Substitutions in a minibinder against Blautia McrC

The binder covered a surface of McrC made mostly of β-strands, with hydrophobic side chains in the middle and loops and charged residues around the edges. McrC, here from Blautia, is the specificity protein of a 5-methylcytosine-specific restriction endonuclease system, and the sequence used may be just one domain of it. The binder was a 74-residue design with three helices.

Target: MAEIRSAQVKWNLSEGTEESMVRFLPVMQTDTLLKYRDQVLIIDTKYYEKILRDHYDKAILHSENLYQIFTYVKNQDVTGNGKVSGLLLYARTEEAISPDGSYMMDGNKIGVKTLDLNKEFRWIAVH

Starting binder: QESLSEEEIDANAEKLAKLMEKAPEGEDPFEMADKFVEALQDNFPMIVSKSDNAVEEFREIMQRGFELYNKRQQ

Predicted starting complex, target first:
Amino acid sequence: MAEIRSAQVKWNLSEGTEESMVRFLPVMQTDTLLKYRDQVLIIDTKYYEKILRDHYDKAILHSENLYQIFTYVKNQDVTGNGKVSGLLLYARTEEAISPDGSYMMDGNKIGVKTLDLNKEFRWIAVH
Amino acid sequence: QESLSEEEIDANAEKLAKLMEKAPEGEDPFEMADKFVEALQDNFPMIVSKSDNAVEEFREIMQRGFELYNKRQQ
């Protein structure tokens, strides 16, 4: 049974943390957390953002998006067992190049996927 | 493009929840997410280049649909 909800991701603080510093940590909030069997997938949806940017004649992913999803995944994976994954979901109309795939980053899977929103709908019929 | 009413948002959320209930089970949460995205793309396309509210409407439909789906899996 799959479970999908928004969730707060807590900072996975280790022994040695100065307690007086904890109040300065920001709240981490994910749009979507999917629990399925013994695994978790954190989904961060980017709306109408460009997937790629230019860097030395190459098209690459935006660093901020990768930093965010990786940070969420690593903090959610409290035991470090690799059963937490992340997905960048780009909801957009059209783009010439749309990377679709995944990485293994330090034992955790990070994926990139697109969702095409370039159609009109109102009263959607049951198919 | 006109904004969706609350009733239209709820109706779309209901349809999304039903489609997710019918989706075949995946092997892992990535496959489950893929199935949900495919169902969404196949059944709930929207034109958003012409509407200032489309993003919030889409987000709300997904959130309400996911909540309905979760309740029905208990």
């Amino acid at each position: 049974m799959a479970e999908i909800r928004s969730a707060q991701v807590k900072w996975n603080l280790s022994e040695g943390t100065e307690e007086s510093m904890v109040r300065f940590l920001p709240v981490m909030q994910t749009d979507t957390l999917l629990k399925y069997r013994d695994q978790v997938l954190i989904i961060d949806t980017k709306y109408y953002e460009k997937i790629l940017r230019d860097h030395y004649d190459k098209a690459i992913l935006h660093s901020e998006n990768l930093y965010q999803i990786f940070t969420y995944v690593k903090n959610q994976d409290v035991t470090g067992n690799g059963k937490v994954s992340g997905l960048l979901l780009y909801a957009r109309t059209e783009e010439a190049i749309s990377p679709d795939g995944s990485y293994m980053m330090d034992g955790n899977k990070i994926g990139v996927k697109t969702l095409d929103l370039n159609k009109e709908f109102r009263w959607i019929a049951v198919h | 493009q006109e904004s969706l009413s609350e009733e239209e948002i709820d109706a779309n959320a209901e349809k999304l929840a039903k489609l997710m209930e019918k989706a075949p089970e995946g092997e892992d949460p990535f496959e489950m997410a893929d199935k949900f995205v495919e169902a969404l793309q196949d059944n709930f396309p929207m034109i958003v280049s012409k509407s200032d509210n489309a993003v919030e409407e889409f987000r709300e439909i997904m959130q309400r649909g996911f909540e309905l789906y979760n309740k029905r899996q208990q």

All structures and binding changes here came from a computer model's assessment of each interface, and none was measured. Each mutant was made from and compared with the working design, meaning the best one up to that point.

1. Binder isoleucine 47 to phenylalanine. This loop residue had made a backbone-to-backbone hydrogen bond with target Lys119. The substitution was predicted to weaken binding. The mutant could not be placed reliably on the target. Phenylalanine keeps the same backbone groups, so its larger ring may have disturbed the loop that presented them.

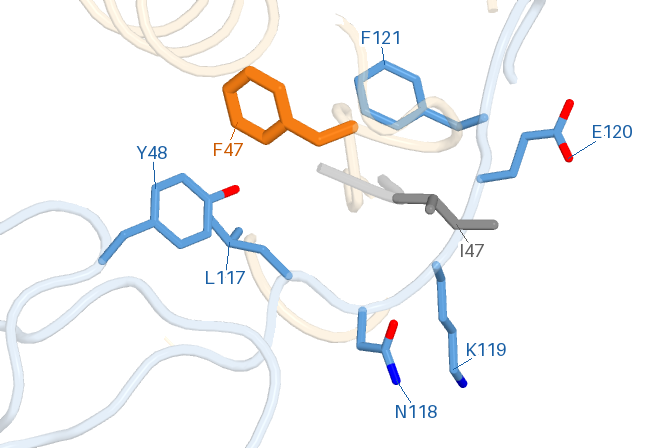
Isoleucine 47 to phenylalanine, overlaid on the earlier pose near target Leu117, Lys119 and Phe121, with the old side chain gray, the new one orange and target residues blue. Throughout, dashed lines are the polar contacts of just the one model drawn; the text goes by what most predictions agree on, which may be fewer bonds.

2. Binder valine 37 to leucine. Val37, in the second helix, had rested against target Leu89 and Lys113. The result was a predicted loss, with no dependable bound structure. Both residues are hydrophobic, but leucine branches one carbon farther from the backbone, and that shape may have suited the site poorly.

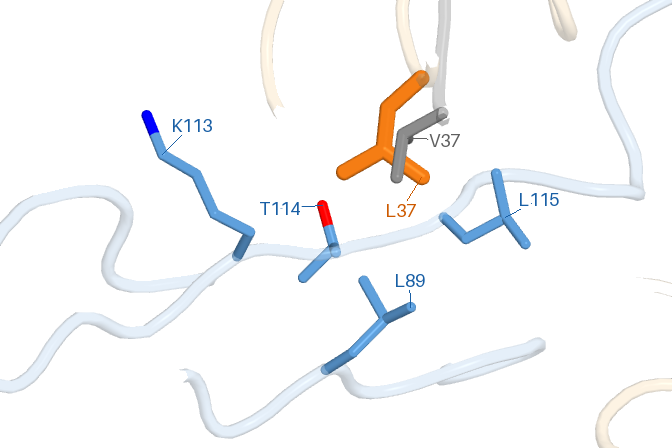
Valine 37 to leucine, with target Leu89, Lys113 and Leu115.

3. Binder glutamate 8 to aspartate. Glu8 lay in the first helix and had no consistent contact with the target. The change was expected to hurt badly, and it left the binding mode uncertain. Contacts did not explain this, although aspartate is a poorer helix former and might have unsettled the binder itself.

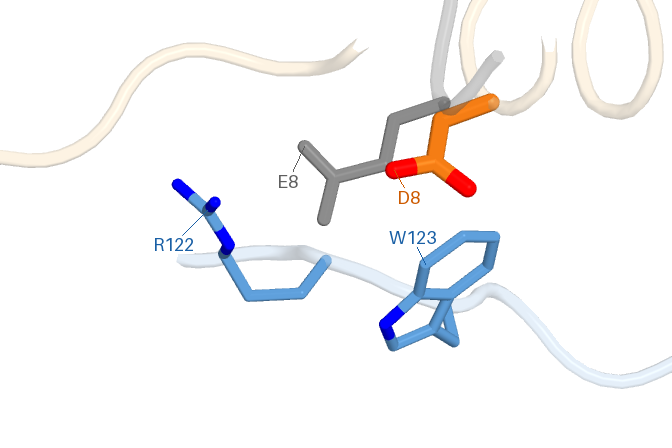
Glutamate 8 to aspartate, overlaid on the earlier pose, with target Arg122 and Trp123.

4. Binder glutamine 41 to tyrosine and phenylalanine 58 to tryptophan. Gln41 in the second helix had touched target Leu115, while Phe58 in the third lay against target Tyr47, Leu115 and Leu117. Together they gave a large predicted loss. No trustworthy complex emerged. Two bulkier side chains may have crowded the same patch, but neither was tested alone.

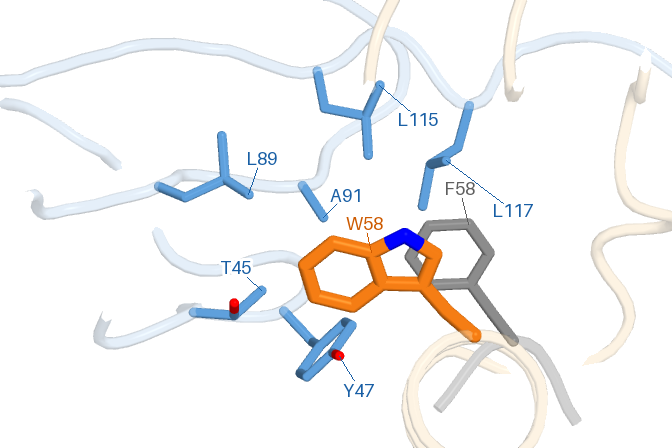
Phenylalanine 58 to tryptophan, overlaid on the earlier pose, among target Tyr47, Leu89, Leu115 and Leu117.

5. Binder arginine 59 to tyrosine and methionine 62 to valine, both in the third helix. Arg59 had formed a salt bridge with target Asp31 and leaned on target Tyr47, which Met62 only grazed. Binding was predicted to weaken sharply, and the model settled on no clear placement. Tyrosine cannot supply the positive charge for that salt bridge, though the shorter valine could also have contributed.

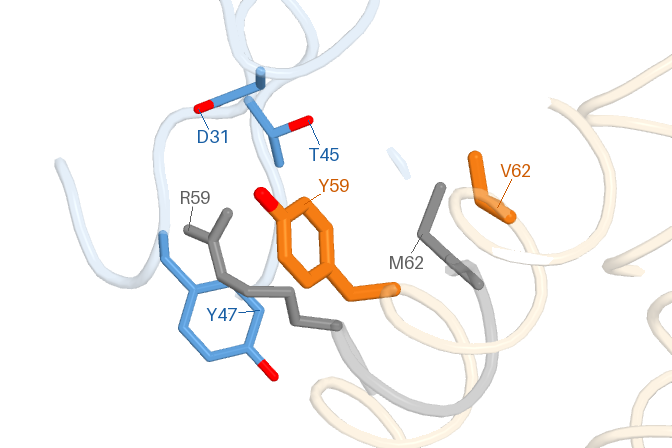
Arginine 59 to tyrosine and methionine 62 to valine, near target Asp31, Thr45 and Tyr47.

6. Binder arginine 59 to threonine and phenylalanine 66 to tyrosine. Arg59 had paired with target Asp31, and Phe66, farther along the third helix, had contacted target Ile4. This was another large predicted loss without a reliable structure. Removal of the arginine was common to this mutant and the previous one, which hinted that it mattered, but a new hydroxyl near hydrophobic Ile4 could have been costly too.

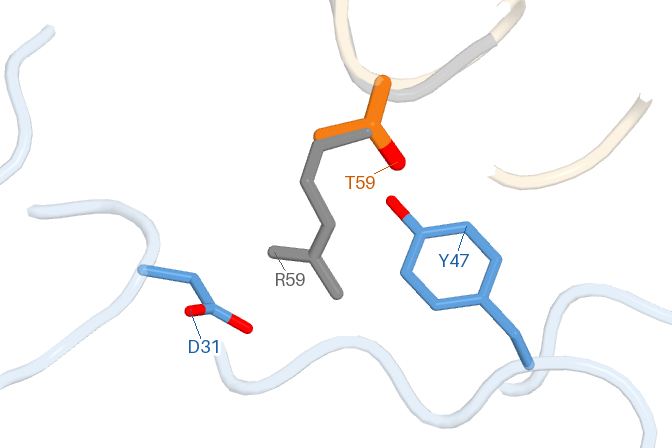
Arginine 59 to threonine, overlaid on the earlier pose, with target Asp31 and Tyr47.

7. Binder glutamate 8 to aspartate and glutamine 74 to serine. Neither Glu8 nor the C-terminal Gln74 had kept a lasting hold on the target. The pair was expected to hurt severely, and its position on McrC was unresolved. Asp8 alone had produced a similar drop, so there was no need to blame the serine.

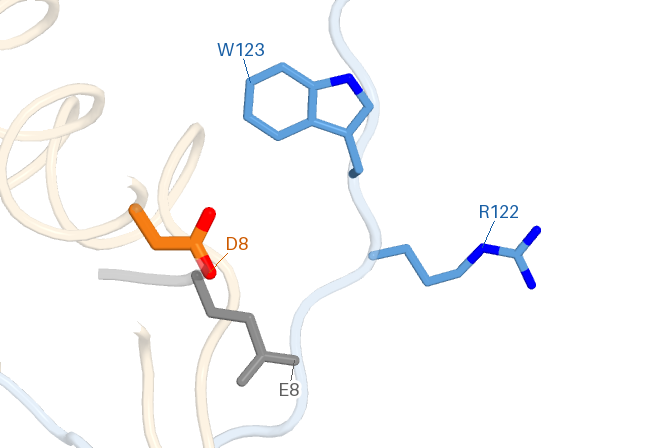
Glutamate 8 to aspartate, shown with target Arg122 and Trp123.

8. Binder glutamate 2 to glutamine. Glu2, in the N-terminal loop, had made no regular target contact. The substitution was predicted to weaken binding. The mutant had no well-defined bound position, and the contacts offered no explanation.

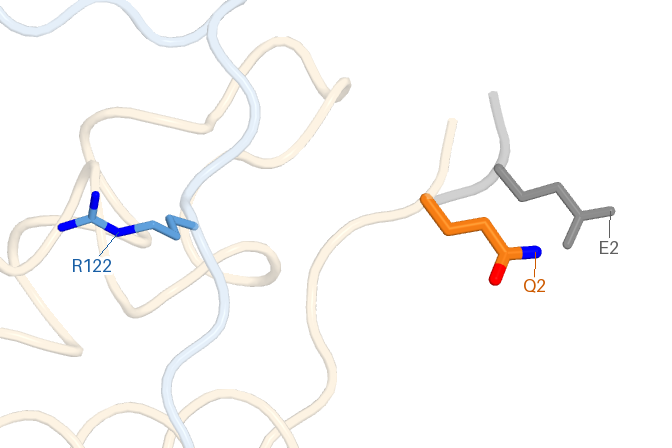
Glutamate 2 to glutamine, with target Arg122.

9. Binder valine 37 to alanine and asparagine 70 to tyrosine. Val37 had touched target Leu89 and Lys113. Asn70, late in the third helix, had lain against target Glu3 and Ile4 and hydrogen-bonded to the Ile4 backbone. A predicted loss followed, again with an uncertain complex. Alanine offers less hydrophobic surface and tyrosine lacks the side-chain amide, so either could have been responsible.

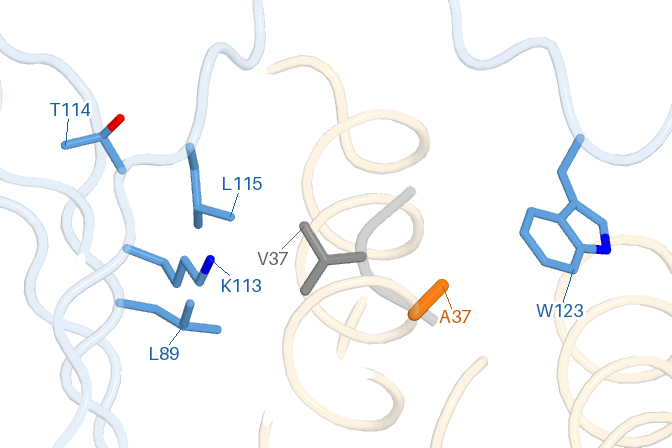
Valine 37 to alanine, with target Leu89, Lys113 and Leu115.

10. Binder methionine 46 to glutamine and isoleucine 61 to proline. The backbone of loop residue Met46 had bonded to that of target Lys119, and Ile61 in the third helix had contacted target Phe121. The combination was expected to hurt, and could not be positioned with confidence. Proline lacks the backbone NH that a helix needs, making it the likelier cause, though it was not isolated.

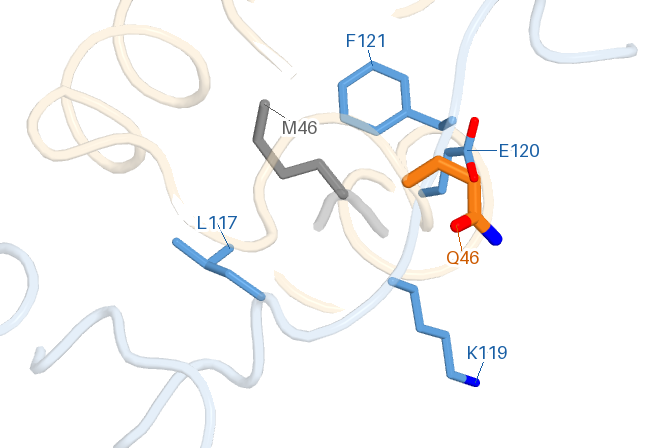
Methionine 46 to glutamine, overlaid on the earlier pose, near target Leu117, Lys119 and Phe121.

11. Binder methionine 32 to tryptophan and valine 37 to methionine, both in the second helix. Met32 had touched target Tyr36, and Val37 target Leu89 and Lys113. Predicted binding was essentially unchanged, so the starting sequence remained the working design. Trp32 reached target Ala2 and Leu34 as well as Tyr36, while Met37 kept Leu89 but lost Lys113. The effects may have cancelled, or both may have been small.

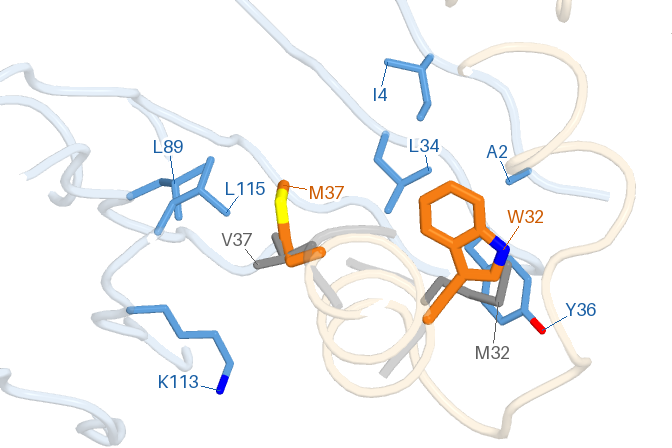
Methionine 32 to tryptophan and valine 37 to methionine, with target Ala2, Leu34, Tyr36, Leu89 and Lys113.

12. Binder aspartate 28 to threonine. Asp28, in the loop just before the second helix, had only brushed target Tyr36 and Gln39. This was a predicted gain, and it became the working design. Thr28 sat against target Gln39, perhaps helped by its methyl group and lack of charge. The binder also repositioned: its Met20 met target Tyr36, and its Pro24 backbone bonded to target Arg37. It gave up the bond from its Gly26 to target Tyr36 and the contact of its Phe58 with target Leu117, so the benefit may not have been purely local.

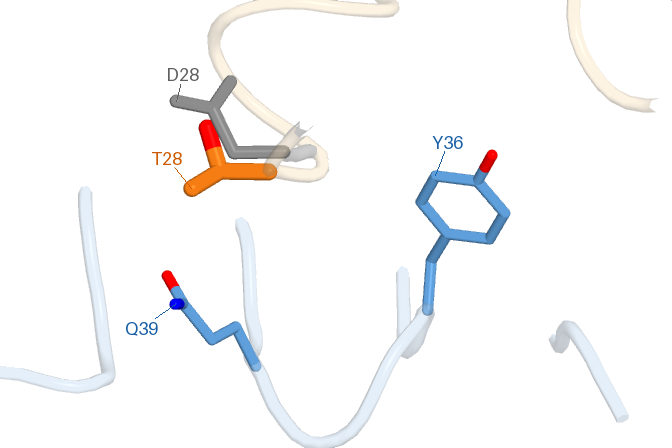
Aspartate 28 to threonine, beside target Tyr36 and Gln39.

13. Binder serine 51 to tryptophan and asparagine 70 to leucine. Ser51, early in the third helix, had skimmed target Tyr47 and Arg92. Asn70 by now touched target Ala2 and hydrogen-bonded to its backbone. The mutant was predicted to weaken binding greatly. Trp51 spread over target Tyr47, Glu49, Ala91 and Leu117, and Leu70 touched target Ala2 and Glu3. However, the hydrogen bond at 70 disappeared, as did one between binder Gln41 and target Lys119. The added hydrophobic contact may not have repaid those polar losses.

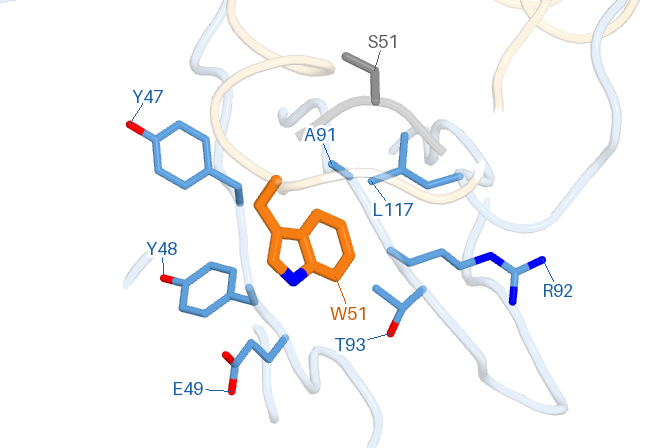
Serine 51 to tryptophan, with the old binder overlaid on the new pose, near target Tyr47, Glu49, Ala91 and Leu117.

14. Binder valine 37 to isoleucine and glutamine 63 to lysine. Val37 still rested on target Leu89 and Lys113, while Gln63 in the third helix had hardly reached target Ile4. The pair was expected to help, and both were carried forward. Ile37 kept valine's partners, and Lys63 lay against target Ile4. Isoleucine adds a carbon while preserving valine's branch near the backbone, which may have suited the site better than leucine did. Lysine's long hydrocarbon stem could equally have supplied the benefit.

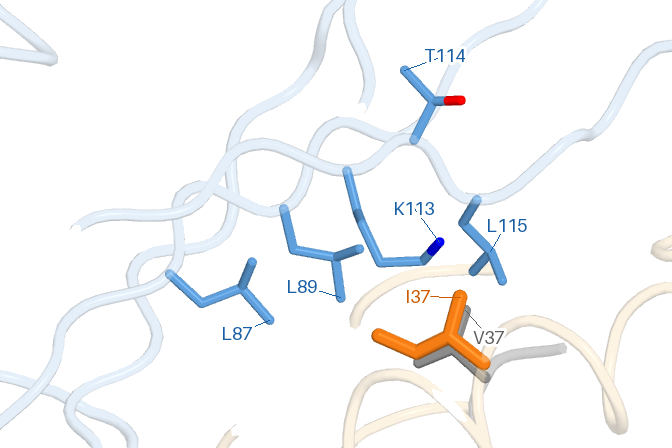
Valine 37 to isoleucine, with target Leu87, Leu89, Lys113 and Leu115.

15. Binder alanine 54 to leucine and phenylalanine 66 to valine, both in the third helix. Ala54 had no persistent target partner, whereas Phe66 covered target Ala2, Glu3, Ile4 and Leu34. These were predicted to strengthen binding and joined the working design. Leu54 reached target Ala91, and Val66 retained Ala2 and Ile4. Binder Pro29 picked up target Leu34 and binder Leu40 target Leu115, though a salt bridge from binder Asp42 to target Lys119 was lost. Filling space at one end of the helix and trimming the other may have seated it better, but the two effects could not be separated.

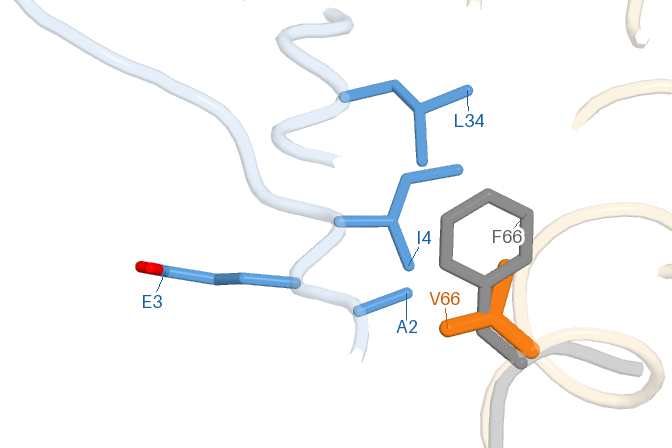
Phenylalanine 66 to valine, with target Ala2, Glu3, Ile4 and Leu34.

16. Binder proline 29 to valine. Pro29, at the start of the second helix, had nestled among target Leu34, Tyr36, Gln39 and Leu41. There was no appreciable predicted change, and proline stayed. Val29 held the same partners and added a backbone hydrogen bond to target Gln39. Possibly offsetting this, binder Thr28 lost target Gln39 and binder Phe30 traded target Leu41 for Ser102.

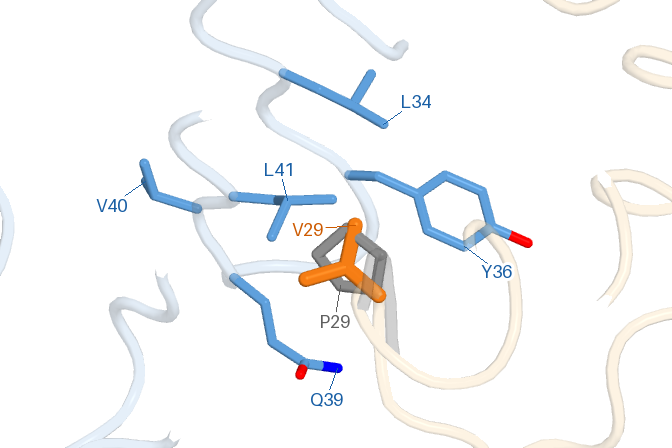
Proline 29 to valine, among target Leu34, Tyr36, Gln39 and Leu41.

17. Binder glutamate 25 to glycine. This loop residue had made only glancing contact with target Arg37. The substitution was expected neither to help nor to hurt, and was not kept. Glycine stayed just as marginally in touch, suggesting that the glutamate's charge had contributed little.

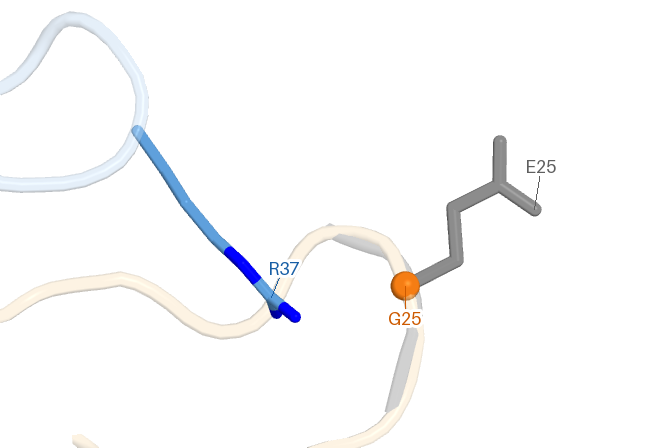
Glutamate 25 to glycine, near target Arg37.

18. Binder glycine 26 to valine and tyrosine 69 to phenylalanine. Loop residue Gly26 had lightly touched target Arg37, and Tyr69 in the third helix had lain against target Ala2 and Tyr36. The outcome was a large predicted loss. Val26 made a backbone hydrogen bond to target Arg37, but Phe69 no longer engaged the target. The binder moved, breaking the links from its Met20 to target Tyr36 and its Pro24 to target Arg37. Either a stiffer loop or the missing hydroxyl might have caused this.

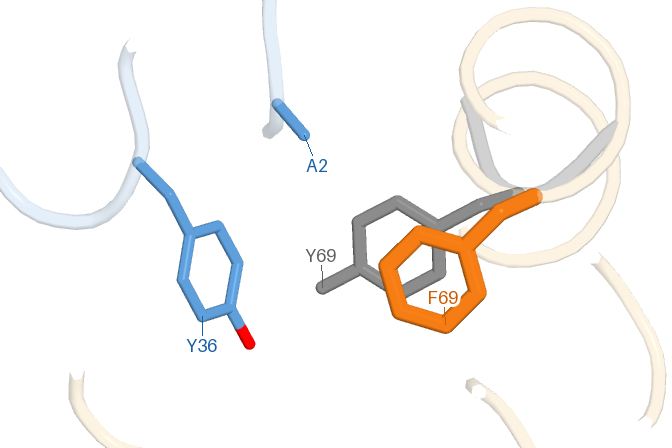
Tyrosine 69 to phenylalanine, with target Ala2 and Tyr36.

19. Binder glutamate 2 to methionine. Glu2 still had no stable target partner. The prediction was neutral, and the working design stood. Methionine found no partner either. Since it also removed the charge, charge alone was an unlikely explanation for the earlier glutamine result, although the two were tested in different backgrounds.

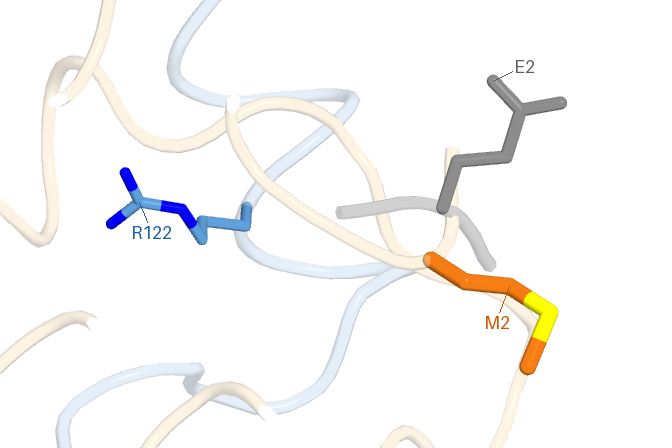
Glutamate 2 to methionine, with target Arg122.

The best design overall was mutant 15, a large predicted gain over the start with a confidently modelled interface. It carried aspartate 28 to threonine, valine 37 to isoleucine, alanine 54 to leucine, glutamine 63 to lysine and phenylalanine 66 to valine.

Final binder: QESLSEEEIDANAEKLAKLMEKAPEGETPFEMADKFIEALQDNFPMIVSKSDNLVEEFREIMKRGVELYNKRQQ

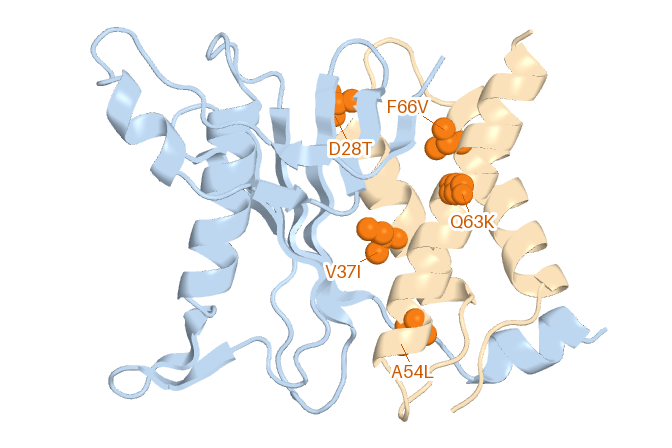
The whole final complex, with the target pale blue, the binder pale orange and the side chains that differ from the start as orange spheres.

The predictions favored hydrophobic side chains fitted to the target's strands. Binder Pro29 and Phe30 covered the region around target Leu34, Leu41 and Leu87, with valine tolerated at 29. Binder Ile37, Leu40, Leu54 and Phe58 together covered target Leu89, Ala91 and Leu115, while binder Met62 and Val66 met target Ile4. The support for Ile37, Leu54 and Val66 came only from paired substitutions.

At the rim, the predictions favored threonine over aspartate at binder 28, beside target Gln39, and backbone hydrogen bonds from the preceding loop to target Arg37. Binder Asp34 and Glu38 supplied negative charge for target Lys113. Binder Arg59 near target Asp31, Tyr69 against target Tyr36, and Asn70 bonded to the target's N-terminal backbone all looked worth keeping, although each was only ever replaced alongside another residue.

The predictions disfavored aspartate at binder 8, leucine at 37, phenylalanine at 47 and, less certainly, proline within the third helix or larger aromatics at 41 and 58 together. Extra bulk was no guarantee: neither tryptophan that reached more of the target came with a predicted gain.